Swapping nanobody side chains against Mth938-like domain-containing protein

The target is Mth938-like domain-containing protein, with this sequence: MVVDGRRYTSDLIIRPDGVLDGWWRKEGHRLHLEDLDKALEAEPEVLVVGTGYAGLMKVPKDVREALSARGIEVVVESTRKAWRTYNRLVEEGRRVVAAFHLTC

The starting nanobody, numbered sequentially along its chain, is: QVQLQESGGGLVQAGGSLRLSCAASGNTYNLYRMGWYRQAPGKERELVASIISGGSTNYADSVKGRFTISRDNAKNTVYLQMNSLKPEDTAVYYCAAAGQLLIDSDYYSESYYKYWGQGTQVTVSS

Backbone model:
């Protein structure tokens, strides 16, 4: 994935002010709420989660519910779809953060 | 919604300097990239300079070494310091801003800038 001419091959978080590369996650194919601390610092209205090119990362129901309880709209898609959704939401003027798994 | 307001334009003699300011108000969290465009009579609007929230800048070749873009993220304001002005710098200068888009290039065409100011006239006399 290329952002501002820089290629990223590791999992990343995209915030309104820039990219955090090297996003460390507790488990490779399962998202935990603690993985999202840096994303939530940006106080998103919408969190777009890319589950990998093949969609293999799981976003458990308890994580989705915890985000909803904070008033955060969560969009969960394969990373191929998620980057387009992210761009559309930014162009609509939403406060958007993305958390992308970039491999399978 | 974001509103952009330019200031600092005017009439200046060739070789002189001006400093343009652009203050943003509204939902300012989507101001990842800010920049200045200009349009001279009968010409297409062209990029002058841009800056991202992290400070990286881009300049048109025609202004490199003479113009400096900077931003104050706390004030949501972008500046254009214009030195060694030439008559060919005469134009309406527009402030523009865009959110961070995922595109496969470091080139951001004019169409990616969603927010635009009304413009400020800069006139450089010989």
């Amino acid at each position: 994935m290329v952002v501002d001419g820089r290629r990223y091959t590791s999992d990343l978080i995209i915030r309104p002010d820039g990219v955090l590369d090297g996003w460390w996650r507790k488990e490779g194919h399962r998202l935990h709420l603690e993985d999202l601390d840096k994303a939530l610092e940006a106080e998103p209205e919408v969190l777009v989660v890319g589950t990998g090119y093949a969609g293999l990362m799981k976003v458990p129901k308890d994580v989705r519910e915890a985000l909803s309880a904070r008033g955060i709209e969560v969009v969960v898609e394969s990373t191929r779809k998620a980057w387009r959704t992210y761009n559309r939401l930014v162009e609509e003027g939403r406060r958007v953060v993305a958390a992308f798994h970039l491999t399978c | 919604q974001v509103q952009l307001q330019e200031s600092g334009g005017g009439l200046v003699q060739a070789g002189g300097s001006l400093r343009l300011s652009c203050a943003a108000s509204g939902n300012t969290y989507n101001l990842y990239r800010m920049g200045w465009y200009r349009q001279a009579p009968g010409k297409e609007r062209e990029l002058v300079a841009s800056i991202i929230s992290g400070g990286s800048t881009n300049y048109a070749d025609s202004v490199k070494g003479r113009f400096t873009i900077s931003r104050d993220n706390a004030k949501n304001t972008v500046y254009l310091q214009m030195n060694s002005l030439k008559p060919e710098d005469t134009a309406v200068y527009y402030c523009a801003a865009a959110g961070q888009l995922l595109i496969d290039s470091d080139y951001y065409s004019e169409s990616y800038y969603k927010y635009w100011g009304q413009g400020t006239q800069v006139t450089v006399s010989s």

All structures and binding effects described here come from computation, and none has been measured in an experiment.

What happens when L101R and L102I are made in the binder's CDR3 loop, where Leu101 grazes target Val90 and Leu102 rests against target Asn87? Predicted affinity falls sharply, and the starting design remains the parent sequence. The variant has no reliable modelled placement, so its contacts are unknown. A charged arginine may suit the nonpolar valine poorly, though this step cannot separate the two swaps.

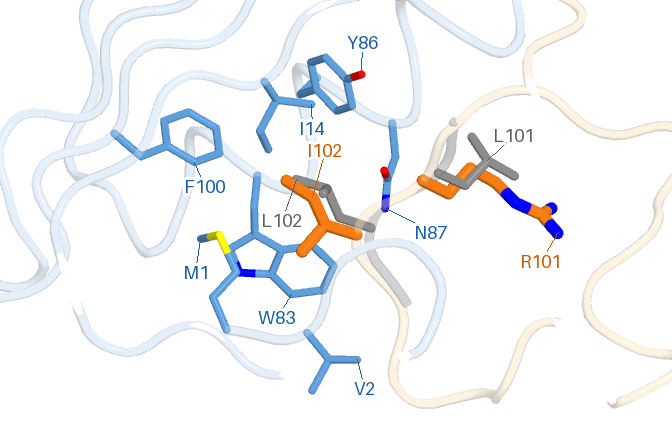
L101R and L102I, with old side chains in gray and new ones in orange, appear with target residues including Ile14, Trp83 and Asn87 in blue. Only one of the repeated predictions is pictured each time, with dashes for its possible hydrogen bonds; a bond that most other predictions lack is treated as absent in the text.

In CDR1, binder Tyr29 lies against target Arg95, while binder Tyr32 hydrogen-bonds to target Asp4 and touches Asp17 and Gly18. How do Y29I and Y32N fare? Computed binding goes down, and neither swap is kept. No dependable pose emerges, but the smaller side chains plausibly cover less of the target than the aromatic rings do.

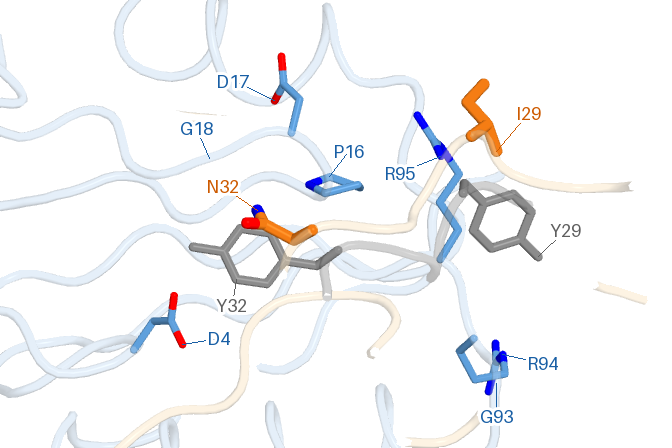
Y29I and Y32N are shown with target Asp4, Asp17, Gly18 and Arg95.

Binder Ile52 in CDR2 only brushes target Asp4, and binder Tyr108 in CDR3 has no lasting contact. What do I52H and Y108K do? The pair is disfavored by the calculation and set aside. The binder's position becomes uncertain, a result that the sparse original contacts do not explain.

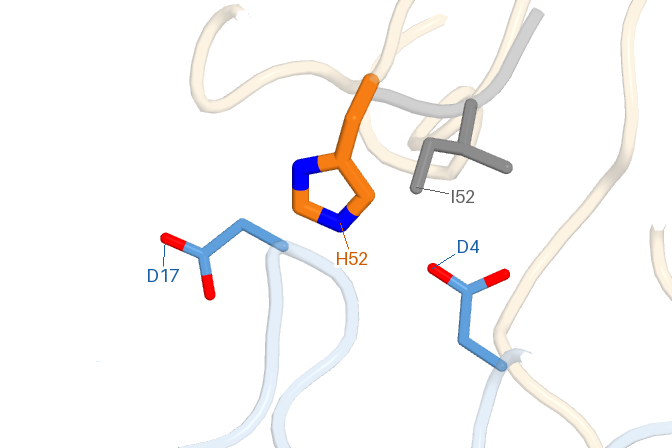
I52H is shown with target Asp4 and Asp17.

What if Y32I replaces the binder tyrosine on target Asp4, Asp17 and Gly18, while S105A changes a CDR3 serine that skims target Val2, Asp4 and Gly5? This variant is predicted to bind more weakly, so the parent sequence stands. Its contacts cannot be read with confidence. Isoleucine has no group to repeat the tyrosine's hydrogen bond, and its branched shape may also fit less well.

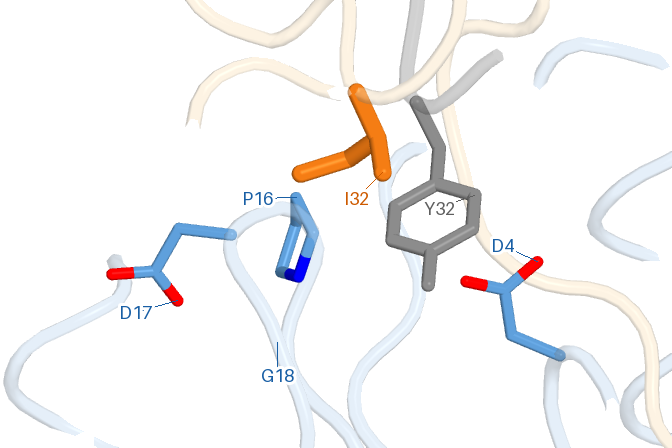
Y32I appears beside target Asp4, Pro16, Asp17 and Gly18.

How does CDR3 respond to L102P and S105D, which replace the leucine against target Asn87 and the serine at the edge of target Asp4? The predicted effect is strongly negative, and both swaps are dropped. The model finds no convincing pose. Proline restricts the backbone and removes its amide hydrogen, and the new aspartate may repel target Asp4, so either could contribute.

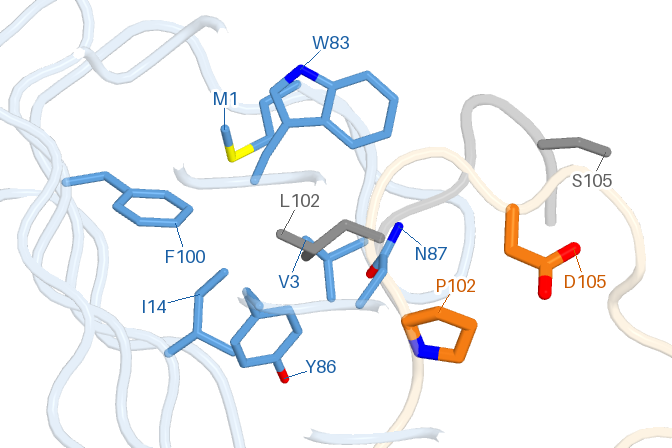
L102P and S105D are drawn with target Ile14, Trp83, Tyr86 and Asn87.

Binder Asn30 in CDR1 has no steady partner, and binder Ser53 in CDR2 hydrogen-bonds to the backbone of target Asp17. What follows from N30Q and S53I? Predicted affinity rises, and this variant becomes the parent sequence. Gln30 reaches target Gly93, and Ile53 packs against Asp17 in place of the hydrogen bond. Binder Tyr29 also gains contact with target Pro16 and Arg94 and a hydrogen bond to the Gly93 backbone. The larger side chains may seat these loops more snugly, though neither swap can be credited alone.

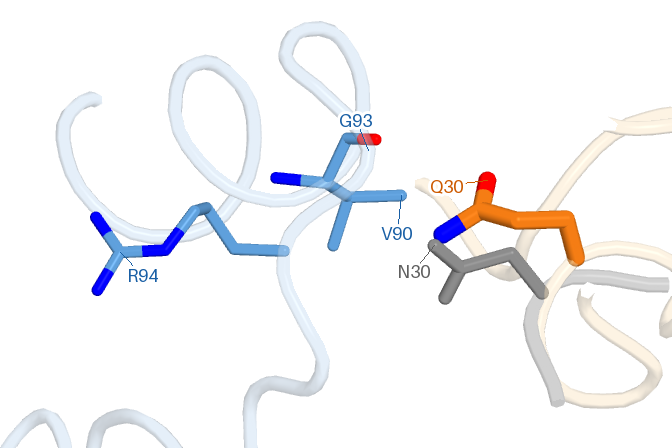
N30Q is shown with target Val90, Gly93 and Arg94.

Binder Leu102 now sits in a pocket of target Met1, Val3, Ile14, Trp83, Tyr86 and Phe100, its backbone hydrogen-bonded to target Asn87. Binder Tyr32 still bonds to target Asp4 and touches Asp17. What comes of Y32Q and L102Y? Computed binding goes down steeply, leaving the parent sequence unchanged. No trustworthy pose results. Tyrosine may be too bulky and polar for this largely hydrophobic pocket, and losing the ring at binder position 32 may add to the cost.

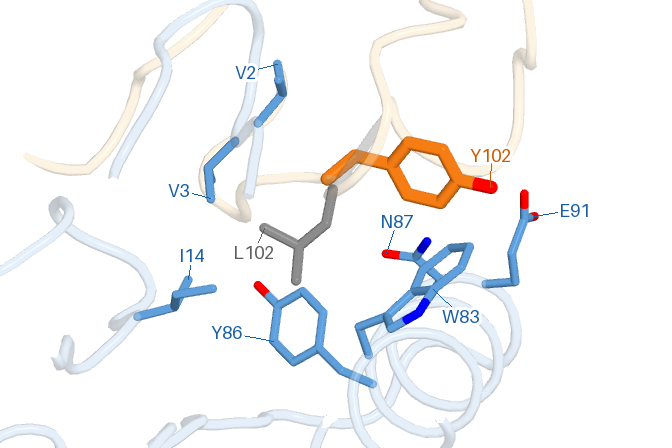
L102Y is drawn among target Val3, Ile14, Trp83, Tyr86 and Asn87.

Where do Q30W and Y32R lead, given that binder Gln30 touches target Gly93 and binder Tyr32 meets target Asp4 and Asp17? The pair is strongly disfavored by the calculation and is discarded. Trp30 lies against target Pro16 and Arg95, while Arg32 forms a salt bridge with Asp4 and a hydrogen bond to the target's Arg15 backbone. The pose shifts, however, and binder Tyr29 and Gln100 lose their hydrogen bonds to target Gly93 and Arg15, respectively. Those losses may outweigh the new contacts.

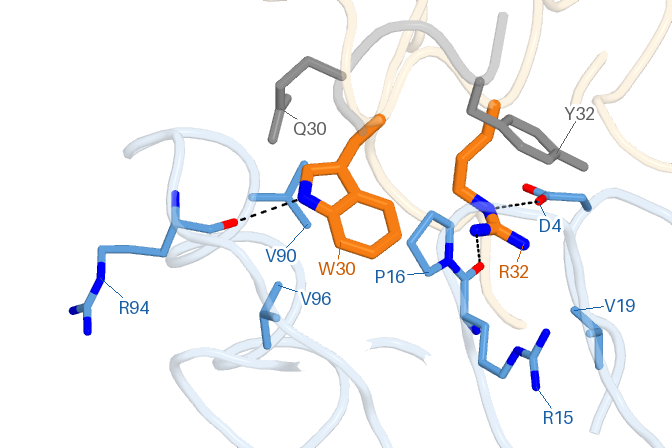
Q30W and Y32R appear with target Asp4, Arg15, Pro16 and Arg94.

Y32W enlarges the binder ring beside target Asp4 and Asp17, and D106E lengthens a CDR3 side chain with no regular target contact. Which way does the prediction move? Predicted affinity falls a long way, and neither swap is retained. The complex cannot be modelled with confidence. Since binder Asp106 has no steady contact to lose, crowding by tryptophan seems the likelier cause.

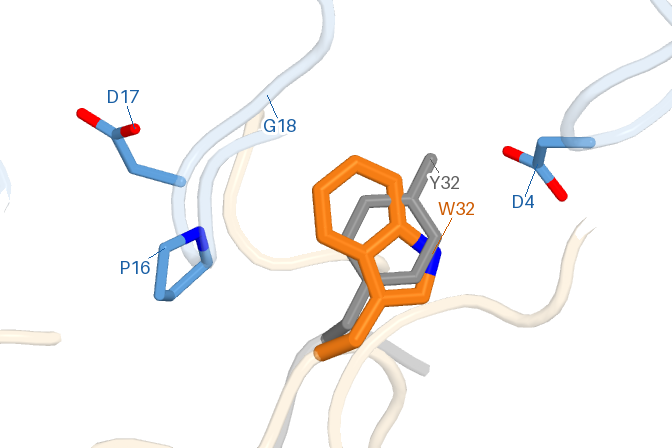
Y32W is shown near target Asp4, Pro16, Asp17 and Gly18.

What if Y32R, at the binder's contact with target Asp4 and Asp17, is paired with Y115F, at a CDR3 tyrosine that just reaches target Gly93? The predicted effect is negative, so the parent sequence stays. Arg32 again forms a salt bridge with Asp4 and hydrogen-bonds to target Tyr86 and the Arg15 backbone, while Phe115 has no stable contact. The binder shifts, and its Gln100 leaves target Val3, Arg15 and Gly18. Both arginine variants suggest that this charge pair comes at the expense of neighboring contacts.

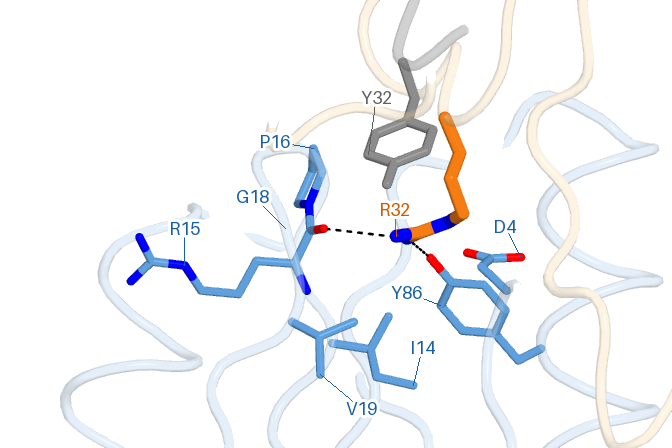
Y32R is drawn with target Asp4, Arg15, Gly18 and Tyr86.

Binder Ile103 in CDR3 lightly touches target Val2 and Trp83. How does I103L do together with Y32V, which replaces the tyrosine bonded to target Asp4? The variant is predicted to bind much more weakly and is not carried forward. It has no well-defined pose. Valine offers neither the reach nor the hydroxyl of tyrosine, and altered branching at binder position 103 might also disturb the loop.

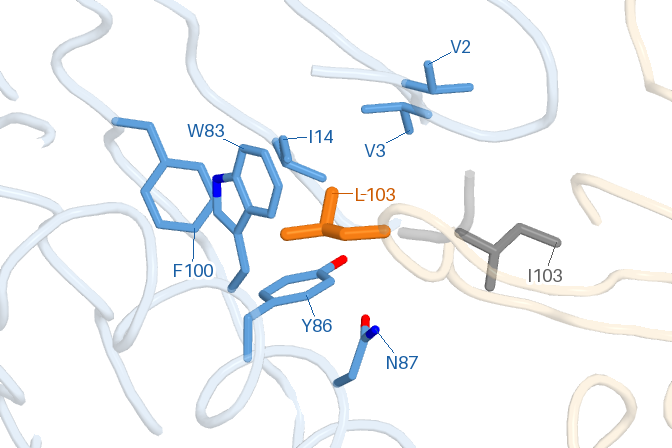
I103L appears with target Val2, Val3, Ile14 and Trp83.

What is the effect of Y32H, at the binder tyrosine on target Asp4 and Asp17, combined with S105K, at a serine that now lacks a steady contact? Computed binding goes down, and the parent sequence is kept. His32 preserves a hydrogen bond to Asp4 but loses the packing, and Lys105 only grazes target Asn87 and Glu91. In the shifted pose, binder Tyr29 leaves target Pro16 and Arg94. The hydrogen bond alone may be too little to replace tyrosine.

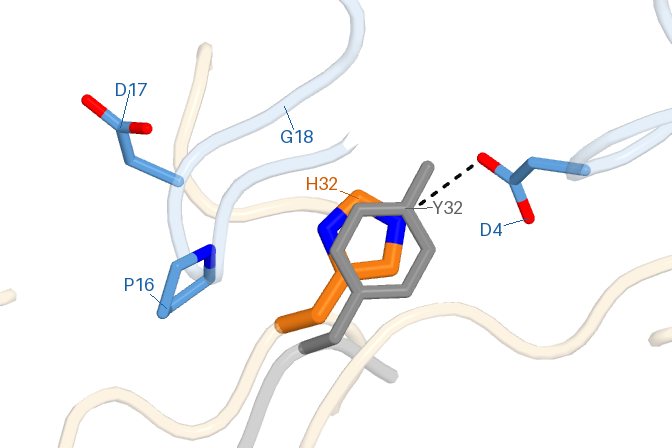
Y32H is shown beside target Asp4, Pro16, Asp17 and Gly18.

Y32F removes the binder hydroxyl that bonds to target Asp4, and Q30I replaces the glutamine against target Gly93. How does this step turn out? It is disfavored by the calculation, and both swaps are left behind. Phe32 still rests on target Asp4 and Asp17, and Ile30 meets target Pro16, but the pose moves and binder Tyr29 loses its bond to the Gly93 backbone. The hydroxyl, the glutamine or both may help hold CDR1 in position.

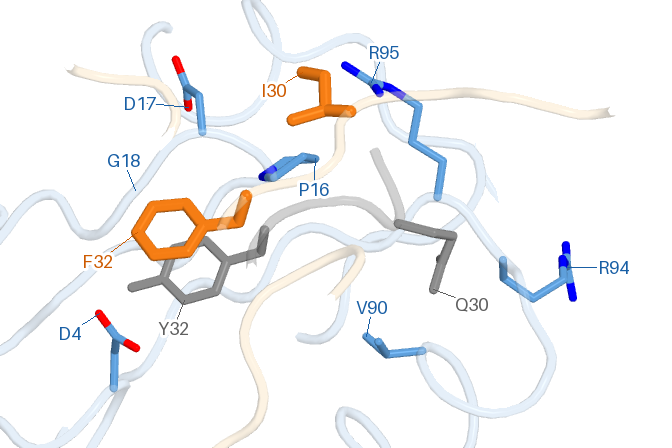
Q30I and Y32F are drawn with target Asp4, Pro16, Asp17 and Arg94.

Binder Leu101 now lies across target Asn87, Val90 and Glu91, while binder Ser105 has no consistent partner. What do L101K and S105N bring? Predicted affinity falls sharply, and the parent sequence carries on. No reliable placement is found. As with the earlier arginine, a charge at binder position 101 may be a poor substitute for leucine on this target helix, even with Glu91 nearby.

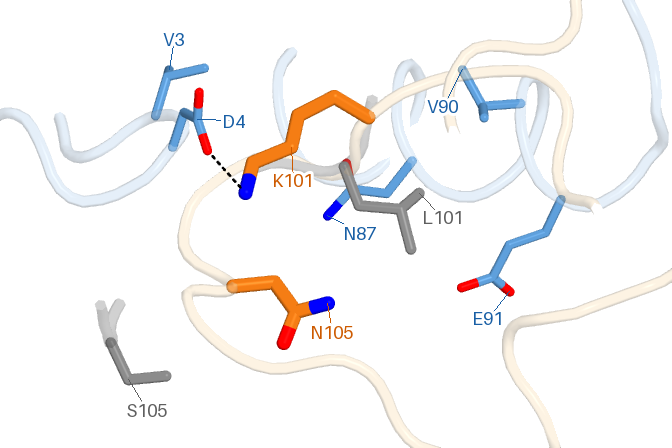
L101K and S105N appear with target Asp4, Asn87, Val90 and Glu91.

Binder Gln100 in CDR3 touches target Val3 and Gly18 and hydrogen-bonds to the Arg15 backbone, while binder Leu102 fills the pocket around target Trp83. What happens with Q100L and L102I? Computed binding goes up, and both swaps enter the parent sequence. Leu100 gives up the Arg15 bond but adds packing on target Asp4 and Ile14, and Ile102 keeps the pocket contacts except Val3. Binder Leu101 and Tyr112 gain hydrogen bonds to Asp4, although binder Lys114 loses its bond to target Glu91. A closer nonpolar fit may explain the gain, and it points suspicion in the first step toward L101R.

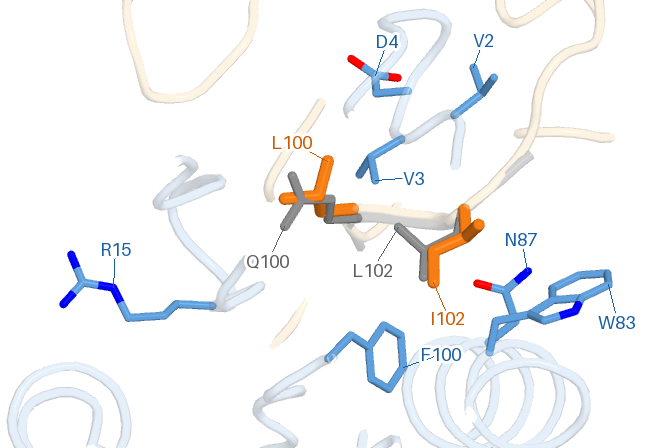
Q100L and L102I are shown with target Val3, Asp4, Arg15, Trp83 and Asn87.

How do Y29H and Y107S fare, when binder Tyr29 leans on target Arg95 and binder Tyr107 in CDR3 on target Gly5? The variant is predicted to bind more tightly and becomes the parent sequence. His29 keeps the Arg95 contact, whereas Ser107 makes no lasting contact. Since nothing new forms, the contacts do not explain the improvement.

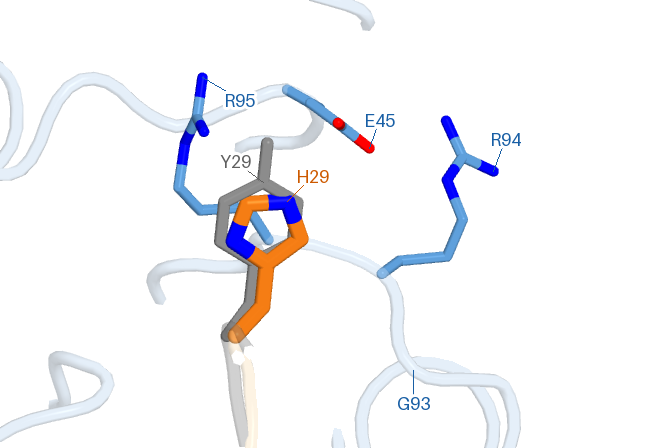
Y29H is drawn with target Glu45, Gly93, Arg94 and Arg95.

What if H29Y and I102L restore the binder's starting residues against target Arg95 and in the pocket around target Trp83? The predicted effect is strongly negative, so His29 and Ile102 stay. The variant cannot be placed confidently. Both restored residues served in earlier parent sequences, so their effect may depend on the accompanying Leu100 or Ser107, but the contacts leave the size of the drop unexplained.

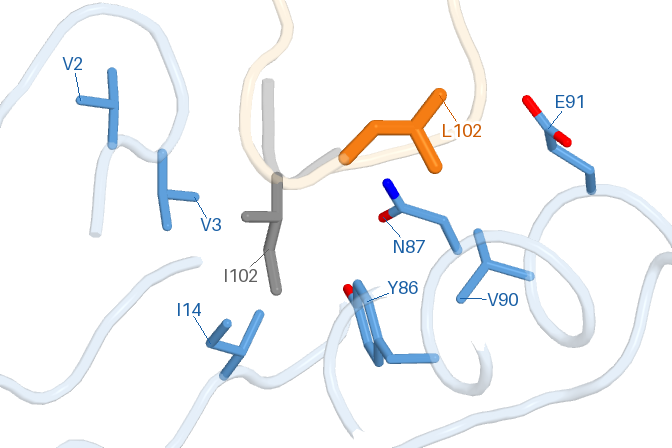
I102L appears among target Val3, Ile14, Tyr86 and Asn87.

Binder Ile102 occupies the target's hydrophobic pocket, and binder Ile103 now pairs backbone to backbone with target Val2. What results from I102H and I103L? The pair is heavily disfavored by the calculation and is not adopted. No clear pose is obtained. Burying a polar histidine may be costly, and leucine favors an extended backbone less than isoleucine does, which could loosen the pairing.

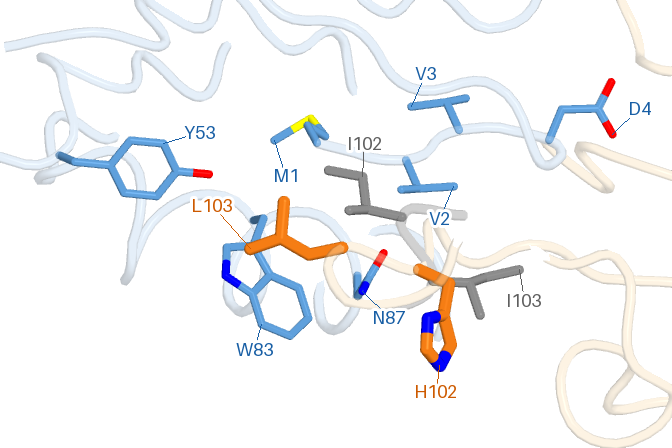
I102H and I103L are shown with target Met1, Val2, Val3, Trp83 and Asn87.

Binder Leu101 rests on target Asn87 and Val90 and shares a backbone hydrogen bond with target Asp4, next to binder Ile102 in the pocket. What do L101D and I102E do? Computed binding goes down greatly, and the parent sequence holds. The new contacts are too uncertain to read. Placing adjacent negative charges against a mostly nonpolar surface probably strips them of water with little in return.

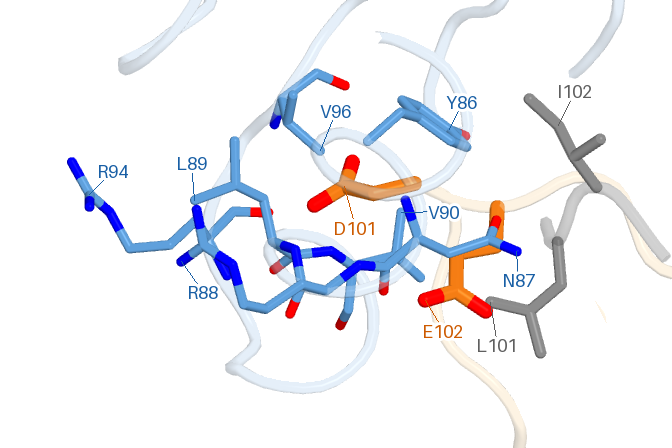
L101D and I102E, overlaid on the parent sequence's pose, appear with target Tyr86, Asn87, Val90 and Arg94.

The best design overall carries Y29H, N30Q, S53I, Q100L, L102I and Y107S. Its interface is modelled with confidence, and it is predicted to bind far more tightly than the starting nanobody.

Its sequence is: QVQLQESGGGLVQAGGSLRLSCAASGNTHQLYRMGWYRQAPGKERELVASIIIGGSTNYADSVKGRFTISRDNAKNTVYLQMNSLKPEDTAVYYCAAAGLLIIDSDSYSESYYKYWGQGTQVTVSS

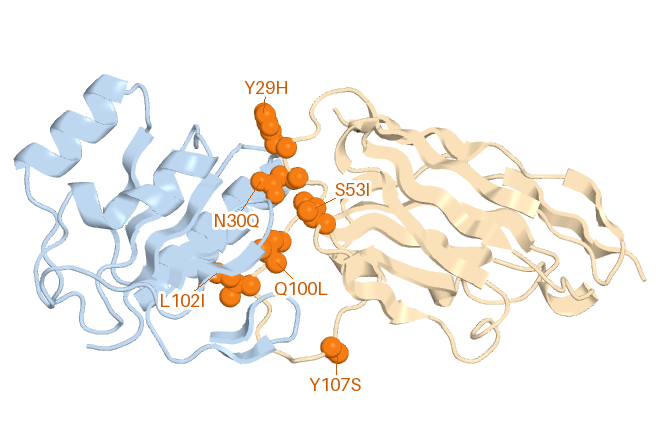
The whole final complex shows the target in pale blue, the binder in pale orange and the side chains that differ from the start as orange spheres.

Against this target, the predictions favor a nonpolar, aliphatic stretch at binder positions 100 to 103. Leu100 covers target Val3, Asp4, Ile14 and Gly18, Leu101 lies on target Asn87 and Val90, and Ile102 fills the pocket of target Met1, Ile14, Trp83, Tyr86 and Phe100. The backbone of this stretch, through Ile103, hydrogen-bonds to target Val2, Asp4, Tyr86 and Asn87.

Around that core, the favored binder has Tyr32 against target Asp4 and Asp17, a positive Arg33 in a salt bridge with Asp4, and a nonpolar Ile53 on Asp17. Its polar Asn27, His29 and Gln30 engage the target loop from Gly93 to Arg95.

The predictions argue against charge at binder position 101, against proline, tyrosine, histidine or glutamate at 102, and against leucine at 103. Every variant that replaces binder Tyr32 is also disfavored, even when it gains a salt bridge. Because all swaps come in pairs, these preferences are inferences, but together they favor keeping that tyrosine and fitting branched hydrocarbon side chains into the target's hydrophobic patch.